# Tuning an antibody Fv against a DUF771 protein

The starting design is an antibody Fv modelled against a DUF771 domain-containing protein from Schleiferilactobacillus harbinensis. Read every effect on binding as a prediction from computed structures, with nothing measured.

Target: MPELVKRYHQNPTWFADNVFQVPRFMKVLRGQCVMYPREGVKGYTCEPEAFGEFMKKWFPEIAQNAIKGGKF

Starting Fv: VH: QVQLQQWGAGLLKPSETLSLTCAVYGVSSDNYYIYWIRQPPGKGLEWIGEINQSENTEYNPSLKSRVTISVDTSKNQFSLKLSSVTAADTAVYYCARDDLSVEYDLTLALDIWGQGTMVTVSS VL: DIQMTQSPSSLSASVGDRVTITCRASQSVGSLLNWYQQKPGKAPKLLIYAASKLESGVPSRFSGSGSGTDFTLTISSLQPEDFATYYCQQTKSYPLTFGQGTKLEIK

This is the structural model for those sequences.
């Protein structure tokens, strides 16, 4: 998680809300390149290469969907 | 082309188990989810849950204790069971598809729906 | 849970009118919002996905706009086949939720 915060300048809650917990994204991330929180494990663990490719492909849409308060 | 066909018992007594089936025809891949959605007479739509061919499931928390969604992968048939029904469960029940091979600009989109099954729970 | 509230609940309009239906989310959903059309006795039909993208085969008189919490479905010139109930749906988070619907009736 700290590497993601540094690379994308977003806090862990932002990633949960805008990436990991988005229903369509969960279907391609959970059990593939991201280990989700469960009993006894509180954080998300990302396989760096596969998750990096996901973010590279989808970041424009992720960033656009994360805009709040009508900034545009 | 792609079609979802539904069937199951339409009249139940209180405490019985609702059991519906949705068959998927005309697909070229298994890369999709089937959703169950219900609509009480004259009312809006409520998401019940979803499943894929690998049995990955999600349920509406309001129904999770009573609902089971399953798949028979050999027949492309998806089943909904809802236990302990009451009059509040009277609704038209739909299955619908989200095709993961079509990206829909990162949104989940239910592009094909079954015709619906009216389920009435007697008072 | 994200609540979706549509306005108005119903409206009457004439063929040829421009109609606007709104949908408000209790929390931001970004652009993760769909619009469906439902005619009596039939299943919903997808019209708009990702707030503004027209589904294949849907007439260009339908358009969607908005982001965040406030969304609009517009029909630029009503046709007889457009009299139906319209639902918005957010896909930002579970549980997936729909608006309560807007019934569009012929005047």
């Amino acid at each position: 998680m700290p590497e993601l915060v540094k690379r994308y300048h977003q806090n862990p809650t932002w990633f949960a809300d805008n990436v990991f917990q988005v229903p369509r994204f969960m279907k391609v991330l959970r059990g593939q390149c991201v280990m989700y929180p469960r009993e006894g494990v509180k954080g998300y663990t990302c396989e760096p290469e596969a998750f990096g490719e996901f973010m590279k492909k989808w970041f424009p849409e992720i960033a656009q969907n994360a805009i709040k308060g009508g900034k545009f | 082309q792609v079609q979802l066909q539904q069937w199951g018992a339409g009249l139940l007594k209180p405490s019985e188990t609702l059991s519906l089936t949705c068959a998927v025809y005309g697909v070229s891949s298994d890369n999709y989810y089937i959703y169950w959605i219900r609509q009480p007479p004259g009312k809006g739509l409520e998401w019940i849950g979803e499943i894929n061919q690998s049995e990955n499931t999600e349920y509406n928390p309001s129904l999770k204790s009573r609902v089971t969604i399953s798949v028979d992968t050999s027949k492309n048939q998806f089943s909904l069971k809802l236990s302990s029904v009451t009059a509040a469960d009277t609704a038209v029940y739909y299955c619908a598809r989200d095709d993961l091979s079509v990206e829909y600009d990162l949104t989940l989109a239910l592009d094909i729906w079954g015709q619906g099954t009216m389920v009435t729970v007697s008072s | 849970d994200i609540q979706m509230t549509q306005s108005p609940s119903s409206l009457s309009a004439s063929v040829g009118d421009r109609v606007t239906i709104t949908c408000r989310a209790s929390q931001s959903v970004g652009s993760l919002l769909n619009w469906y059309q439902q005619k009596p006795g039939k299943a919903p039909k997808l019209l708009i996905y990702a707030a503004s993208k027209l589904e294949s085969g849907v007439p260009s008189r339908f358009s969607g706009s908005g982001s965040g919490t406030d969304f609009t479905l517009t029909i630029s010139s009503l046709q007889p086949e457009d009299f139906a109930t319209y639902y918005c749906q957010q896909t930002k988070s579970y549980p997936l939720t729909f608006g309560q619907g807007t019934k569009l009736e012929i005047k």

Antibody residues are labelled HC (heavy chain) or LC (light chain) and numbered sequentially along each chain. Unlabelled residues belong to the target.

The Fv sits on a largely helical surface. CDR-H3 wraps around R24, with HC D98 pairing with its charge, and extends to F25, K57 and W58. HC Y33, HC Y35 and HC E50 surround K27, while HC E58 pairs with R30. The light chain covers V22, P23, M26 and N65.

Each mutant is compared with the parent sequence, the best design up to that point.

## Around K27, R24 and N65

The first mutant combines HC Y33L with LC S93T, and predicted binding is sharply reduced. HC Y33 lies against K27 in the parent, whereas LC S93 only grazes Q21 and P23. The mutant cannot be placed reliably. Losing the aromatic face beside the lysine is a plausible cause, though neither change is tested alone.

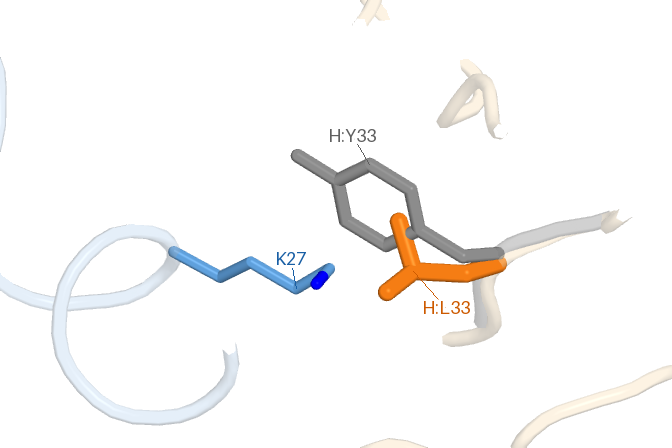
HC Y33L beside K27, with the mutant laid onto the parent's pose; the old side chain is gray, the new one orange and the target blue. Each close-up shows one of several predicted models, with close polar atoms joined by dashes; a bond that most other predictions lack is treated as absent in the text.

With HC D98G, HC L100W and LC L96I, the modelled interface deteriorates badly. Glycine removes a salt bridge to R24, tryptophan adds bulk against K27, and isoleucine reshapes a contact with P23. No dependable binding mode emerges, and any of these could be responsible.

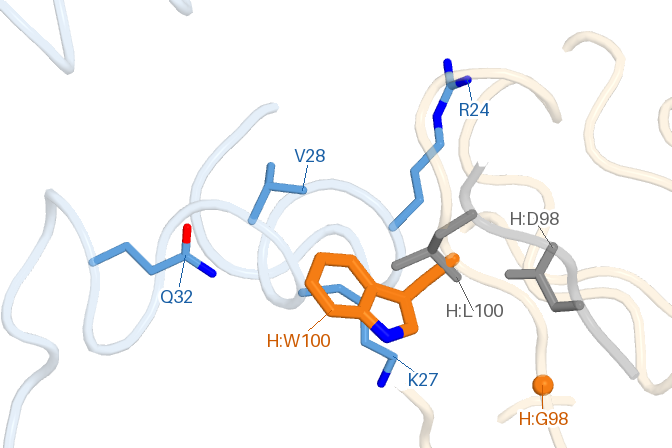
HC L100W and HC D98G near R24, K27, V28 and Q32.

HC L106G together with LC L32Y is predicted to bind more tightly. Glycine gives up most of the leucine's contact with F25 and W58. The tyrosine keeps contact with N65, hydrogen-bonds to it and also reaches V22. Hydrogen bonds appear from LC S31 to K68 and from LC K92 to the D17 backbone, suggesting a better-seated light chain. Both changes enter the parent sequence.

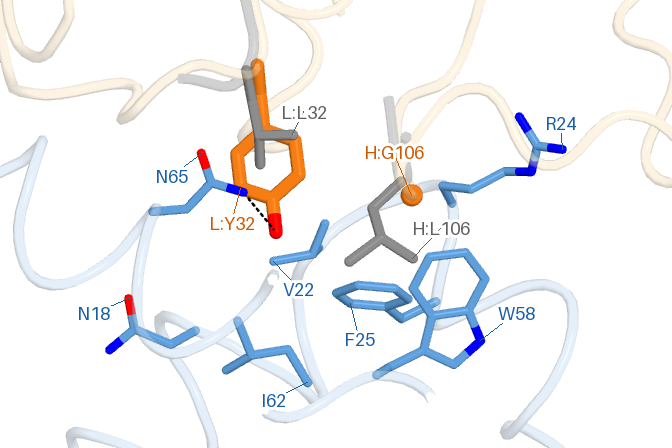
HC L106G and LC L32Y among V22, F25, W58 and N65.

Next come LC S31F and LC K92Y, and predicted affinity falls steeply. The aromatic rings replace the side chains that have just formed hydrogen bonds with K68 and D17. The resulting model is too uncertain to show which loss matters.

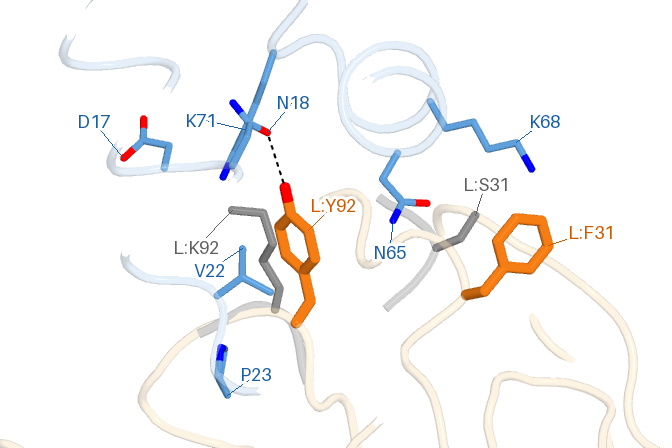
LC K92Y and LC S31F near D17, N18, N65 and K68.

Pairing HC D98E with HC G106T leaves predicted binding essentially unchanged. The acid switches its salt bridge from R24 to K27, and the threonine makes a backbone hydrogen bond with R24. Meanwhile HC D99 and HC V102 release R24, and HC E103 loses K57. Gains and losses seem to cancel, and the parent stays.

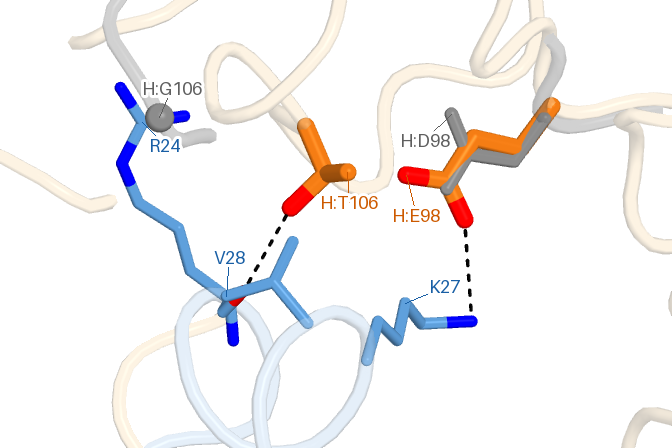
HC G106T and HC D98E near R24, K27 and V28, with the parent laid onto the mutant's pose.

A mutant carrying LC G30Q and LC Y32T ranks far worse. Glutamine adds a side chain where glycine skims N65, K68 and G69, and threonine is probably too short to span V22 and N65 as the tyrosine does. Its position on the target is unresolved.

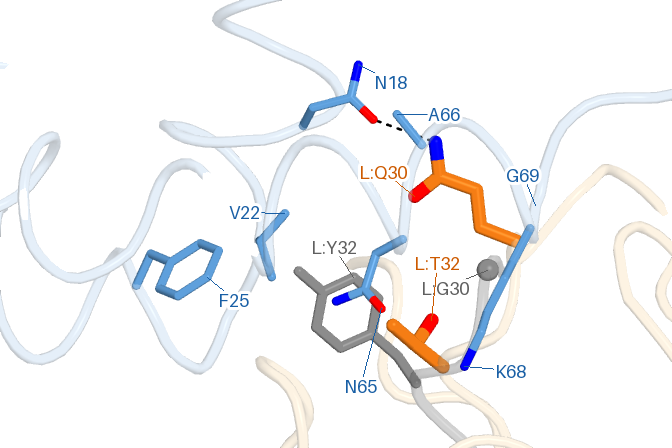
LC G30Q and LC Y32T near V22, N65, K68 and G69.

Predicted binding is also greatly reduced by HC G106L with LC K92Y. The leucine restores the starting residue, while the tyrosine replaces the lysine bonded to the D17 backbone. Both mutants containing LC K92Y lack a trustworthy placement, which suggests that the lysine matters.

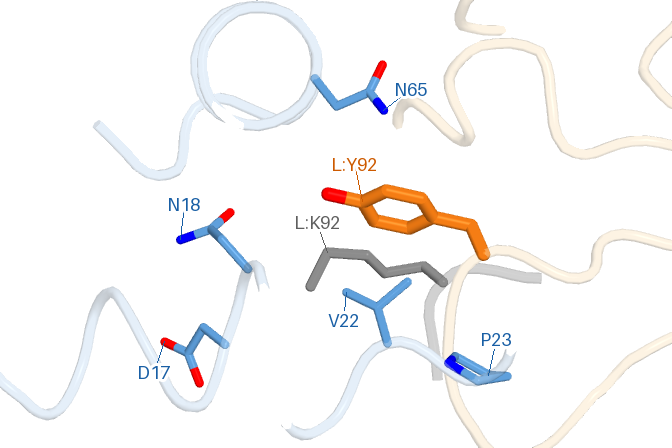
LC K92Y near D17, N18, V22 and P23.

## CDR-H3 and the flanking light-chain loops

When HC D98E is made alone, predicted affinity rises. Aspartate pairs only with R24, but glutamate, one methylene longer, forms salt bridges with both R24 and K27. HC L100 takes up a backbone hydrogen bond to R24 as HC D99, HC V102 and HC T107 lose theirs. The result implies that HC G106T offset this benefit earlier. HC E98 joins the parent sequence.

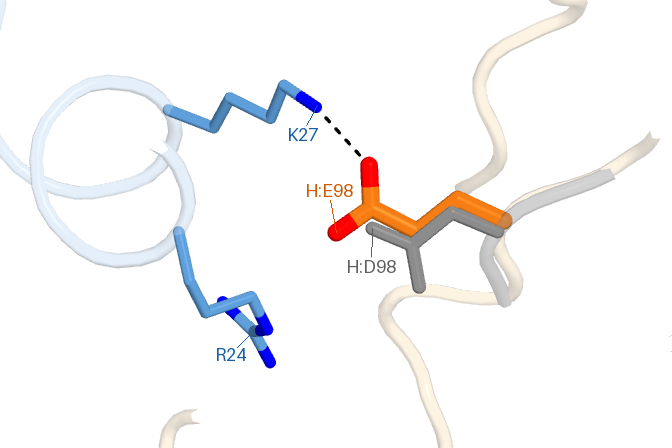
HC D98E with R24 and K27.

The mutant with HC L100Y and HC G106M is predicted to bind more weakly. Tyrosine trades the leucine's R24 contacts for hydrogen bonds to the K27 and V28 backbone, and methionine forms a backbone hydrogen bond with R24. However, HC E98 loses its R24 salt bridge and HC E103 leaves W58, so the added bulk appears to displace the loop.

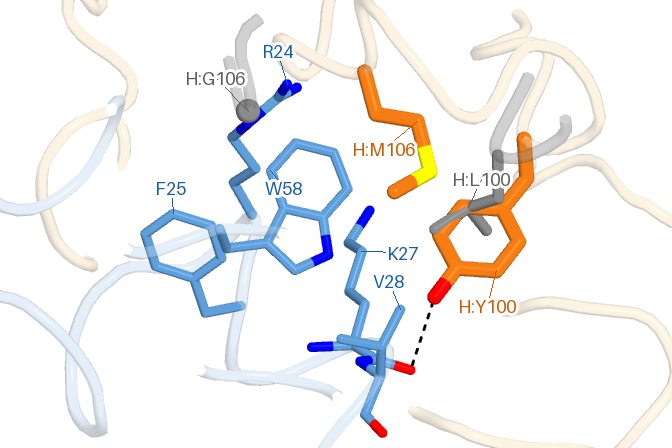
HC L100Y and HC G106M near R24, F25, K27, V28 and W58.

On its own, HC G106V ranks worse. Glycine lies lightly against R24, F25 and W58, whereas valine only brushes R24. HC E98 and HC L100 lose their bonds to R24, and HC E103 again leaves W58. The loop probably needs glycine's small size or backbone freedom here.

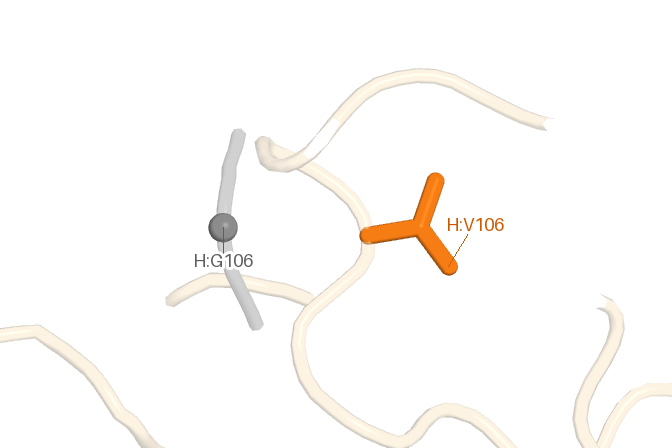
HC G106V, with the parent laid onto the mutant's pose and no target residue close enough to draw.

HC E103L plus LC Y32L reduces predicted binding. The heavy-chain leucine still rests on W58 but cannot form glutamate's salt bridge with K57. The light-chain leucine keeps N65 but no longer reaches V22. A new hydrogen bond from LC K92 to N18 apparently does not compensate.

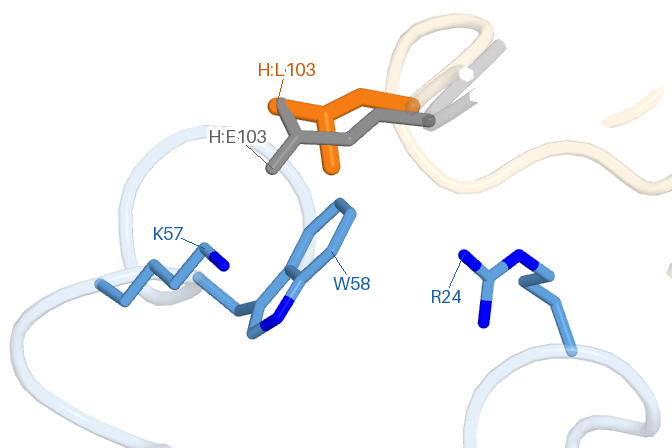
HC E103L beside R24, K57 and W58.

With LC S28E and LC T91D, predicted affinity falls. Glutamate stays against G69 but loses the serine's hydrogen bond to its backbone. Aspartate, like the threonine before it, only skirts V22 and P23, and a charge beside these nonpolar residues may be costly to desolvate.

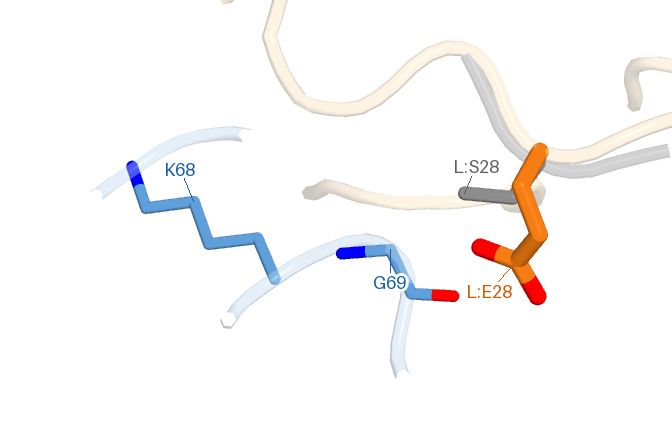
LC S28E beside K68 and G69.

The modelled interface deteriorates under HC G106L and LC S31G. Leucine makes fuller contact than glycine with F25 and W58 and reaches E61, but HC E98 loosens against K27 and HC L100 against R24. The light-chain glycine forfeits the serine's hydrogen bonds to N65 and K68. Extra contact at one position need not help the whole.

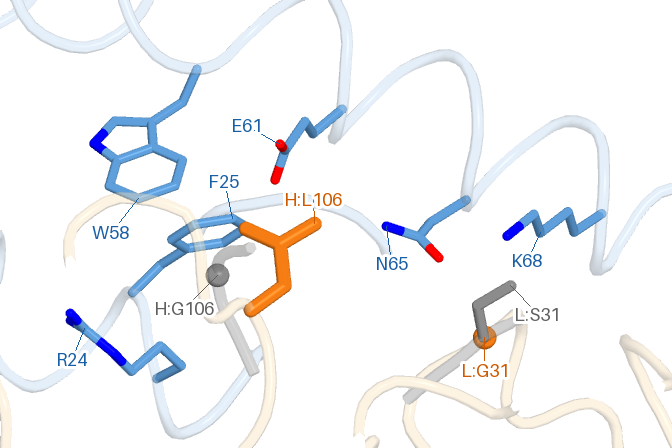
HC G106L and LC S31G near F25, W58, E61, N65 and K68.

Combining HC L100D and HC E103F gives a mutant predicted to bind far more weakly. The original leucine lies along R24 and K27, and the glutamate engages K57 and W58. Neither replacement holds a stable contact. Even on this basic surface, an acid may be a poor substitute for a side chain that covers the aliphatic stems of arginine and lysine.

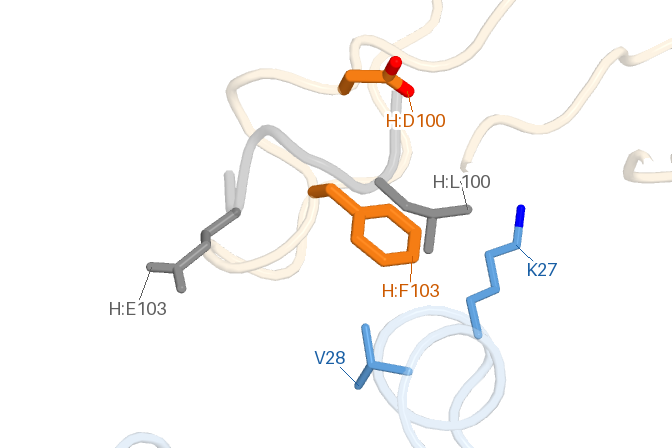
HC E103F and HC L100D with K27 and V28, the parent laid onto the mutant's pose.

The triple mutant HC E98Y, HC E103Y and HC L108Y ranks much worse. It removes the acids that pair with R24, K27 and K57, and enlarges a leucine at the edge of P23, R24 and K27. With no reliable complex to inspect, lost charge pairing and crowding both remain possible causes.

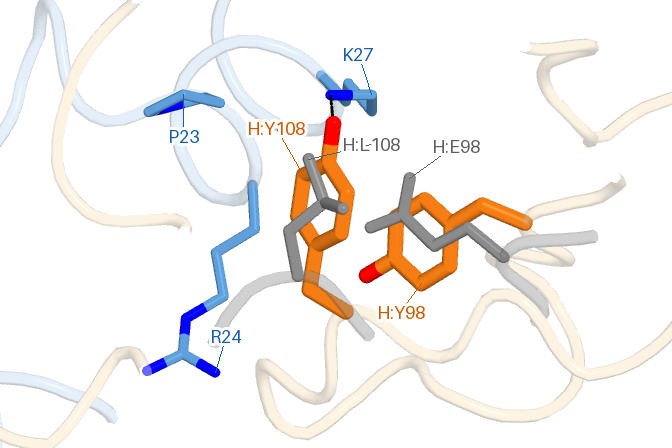
HC L108Y and HC E98Y near P23, R24 and K27.

## Where the chains meet, from R24 to K68

HC T107G, LC S31F and LC T91V together improve predicted binding. Phenylalanine gives up the serine's hydrogen bond to K68 but lies across Q64, N65 and K68, keeping the backbone bond to N65. Glycine forms a backbone hydrogen bond with R24, which the threonine only grazes. HC V102 and HC E103 do likewise, although HC E98 loses its R24 salt bridge. The valine stays marginal, beside P23.

No single change can take the credit, but the tolerance of LC F31 here casts further suspicion on LC K92Y in their earlier pairing. All three enter the parent sequence.

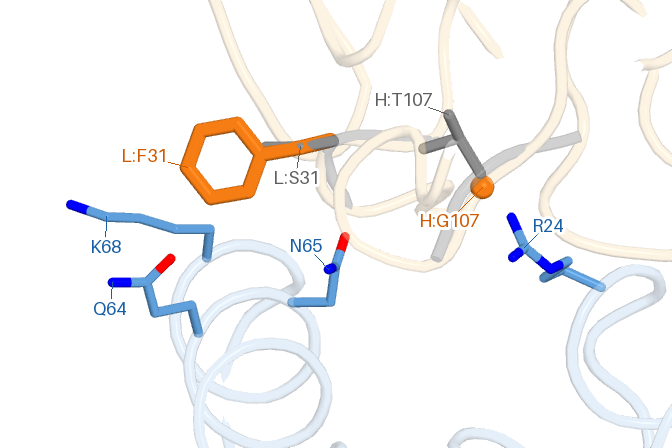
LC S31F and HC T107G with R24, Q64, N65 and K68.

Predicted affinity falls sharply with HC G107Q, LC Y32S and LC V91Y. Serine abandons V22 and N65, while the new tyrosine presses against R24, which the valine does not reach. The glycine's backbone bond to R24 disappears, along with those from HC L100, HC V102 and HC E103. The larger side chains may crowd the arginine out of its cradle.

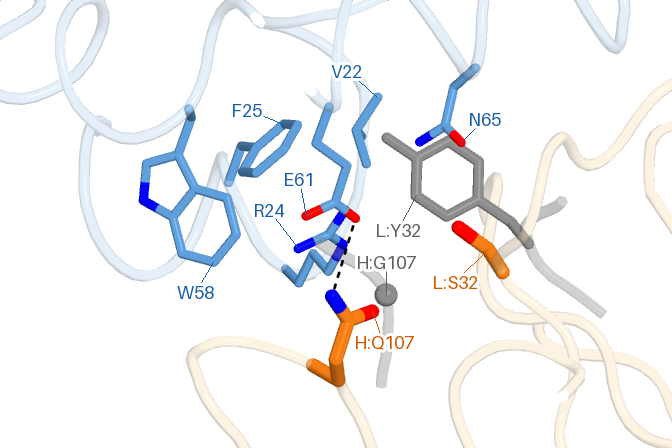
LC Y32S and HC G107Q near V22, R24, E61 and N65.

The single change HC G106Y greatly reduces predicted binding. The ring settles against E61, away from the V22, R24, F25 and W58 surface that glycine skims. HC L100, HC V102 and HC E103 again lose their backbone bonds to R24, consistent with a loop pushed out of position.

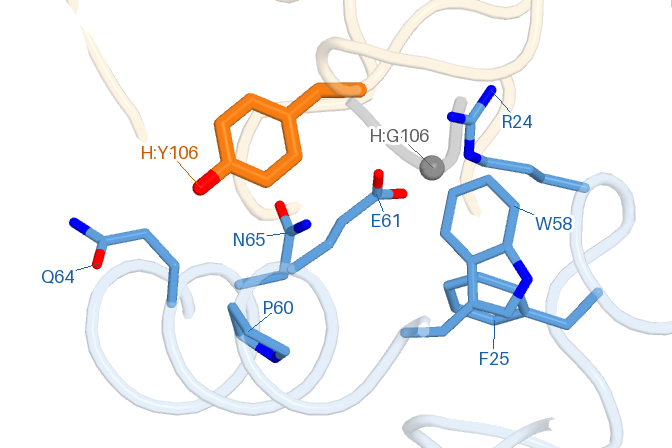
HC G106Y near R24, F25, W58 and E61.

## What the target favors

The best design carries HC D98E, HC L106G, HC T107G, LC S31F, LC L32Y and LC T91V. It ranks far better than the start, and its interface is predicted with confidence.

Final Fv: VH: QVQLQQWGAGLLKPSETLSLTCAVYGVSSDNYYIYWIRQPPGKGLEWIGEINQSENTEYNPSLKSRVTISVDTSKNQFSLKLSSVTAADTAVYYCAREDLSVEYDGGLALDIWGQGTMVTVSS VL: DIQMTQSPSSLSASVGDRVTITCRASQSVGFYLNWYQQKPGKAPKLLIYAASKLESGVPSRFSGSGSGTDFTLTISSLQPEDFATYYCQQVKSYPLTFGQGTKLEIK

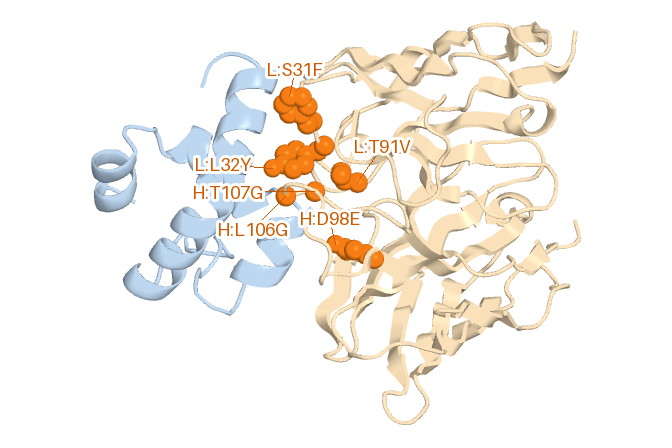
The final complex, with the target pale blue, the Fv pale orange and side chains that differ from the start shown as orange spheres.

The predictions favor a CDR-H3 that holds R24 through its backbone, with glycine at HC 106 and HC 107 and leucine at HC 100. They favor glutamate at HC 98 for K27 and at HC 103 for K57. HC Y33, HC Y35 and HC E50 remain around K27, and HC E58 beside R30, though of these only HC Y33 is probed.

On the light chain, the models prefer aromatics at LC 31 and LC 32, covering V22, Q64, N65 and K68. LC S28 and LC K92 supply hydrogen bonds to the backbone of G69 and D17, while LC Y94 and LC L96 cover P23.

The predictions argue against adding a side chain at HC 106, removing the CDR-H3 glutamates or shrinking LC Y32. More tentatively, since these changes always come with others, avoid tyrosine at LC 92 and charge or bulk at LC 91.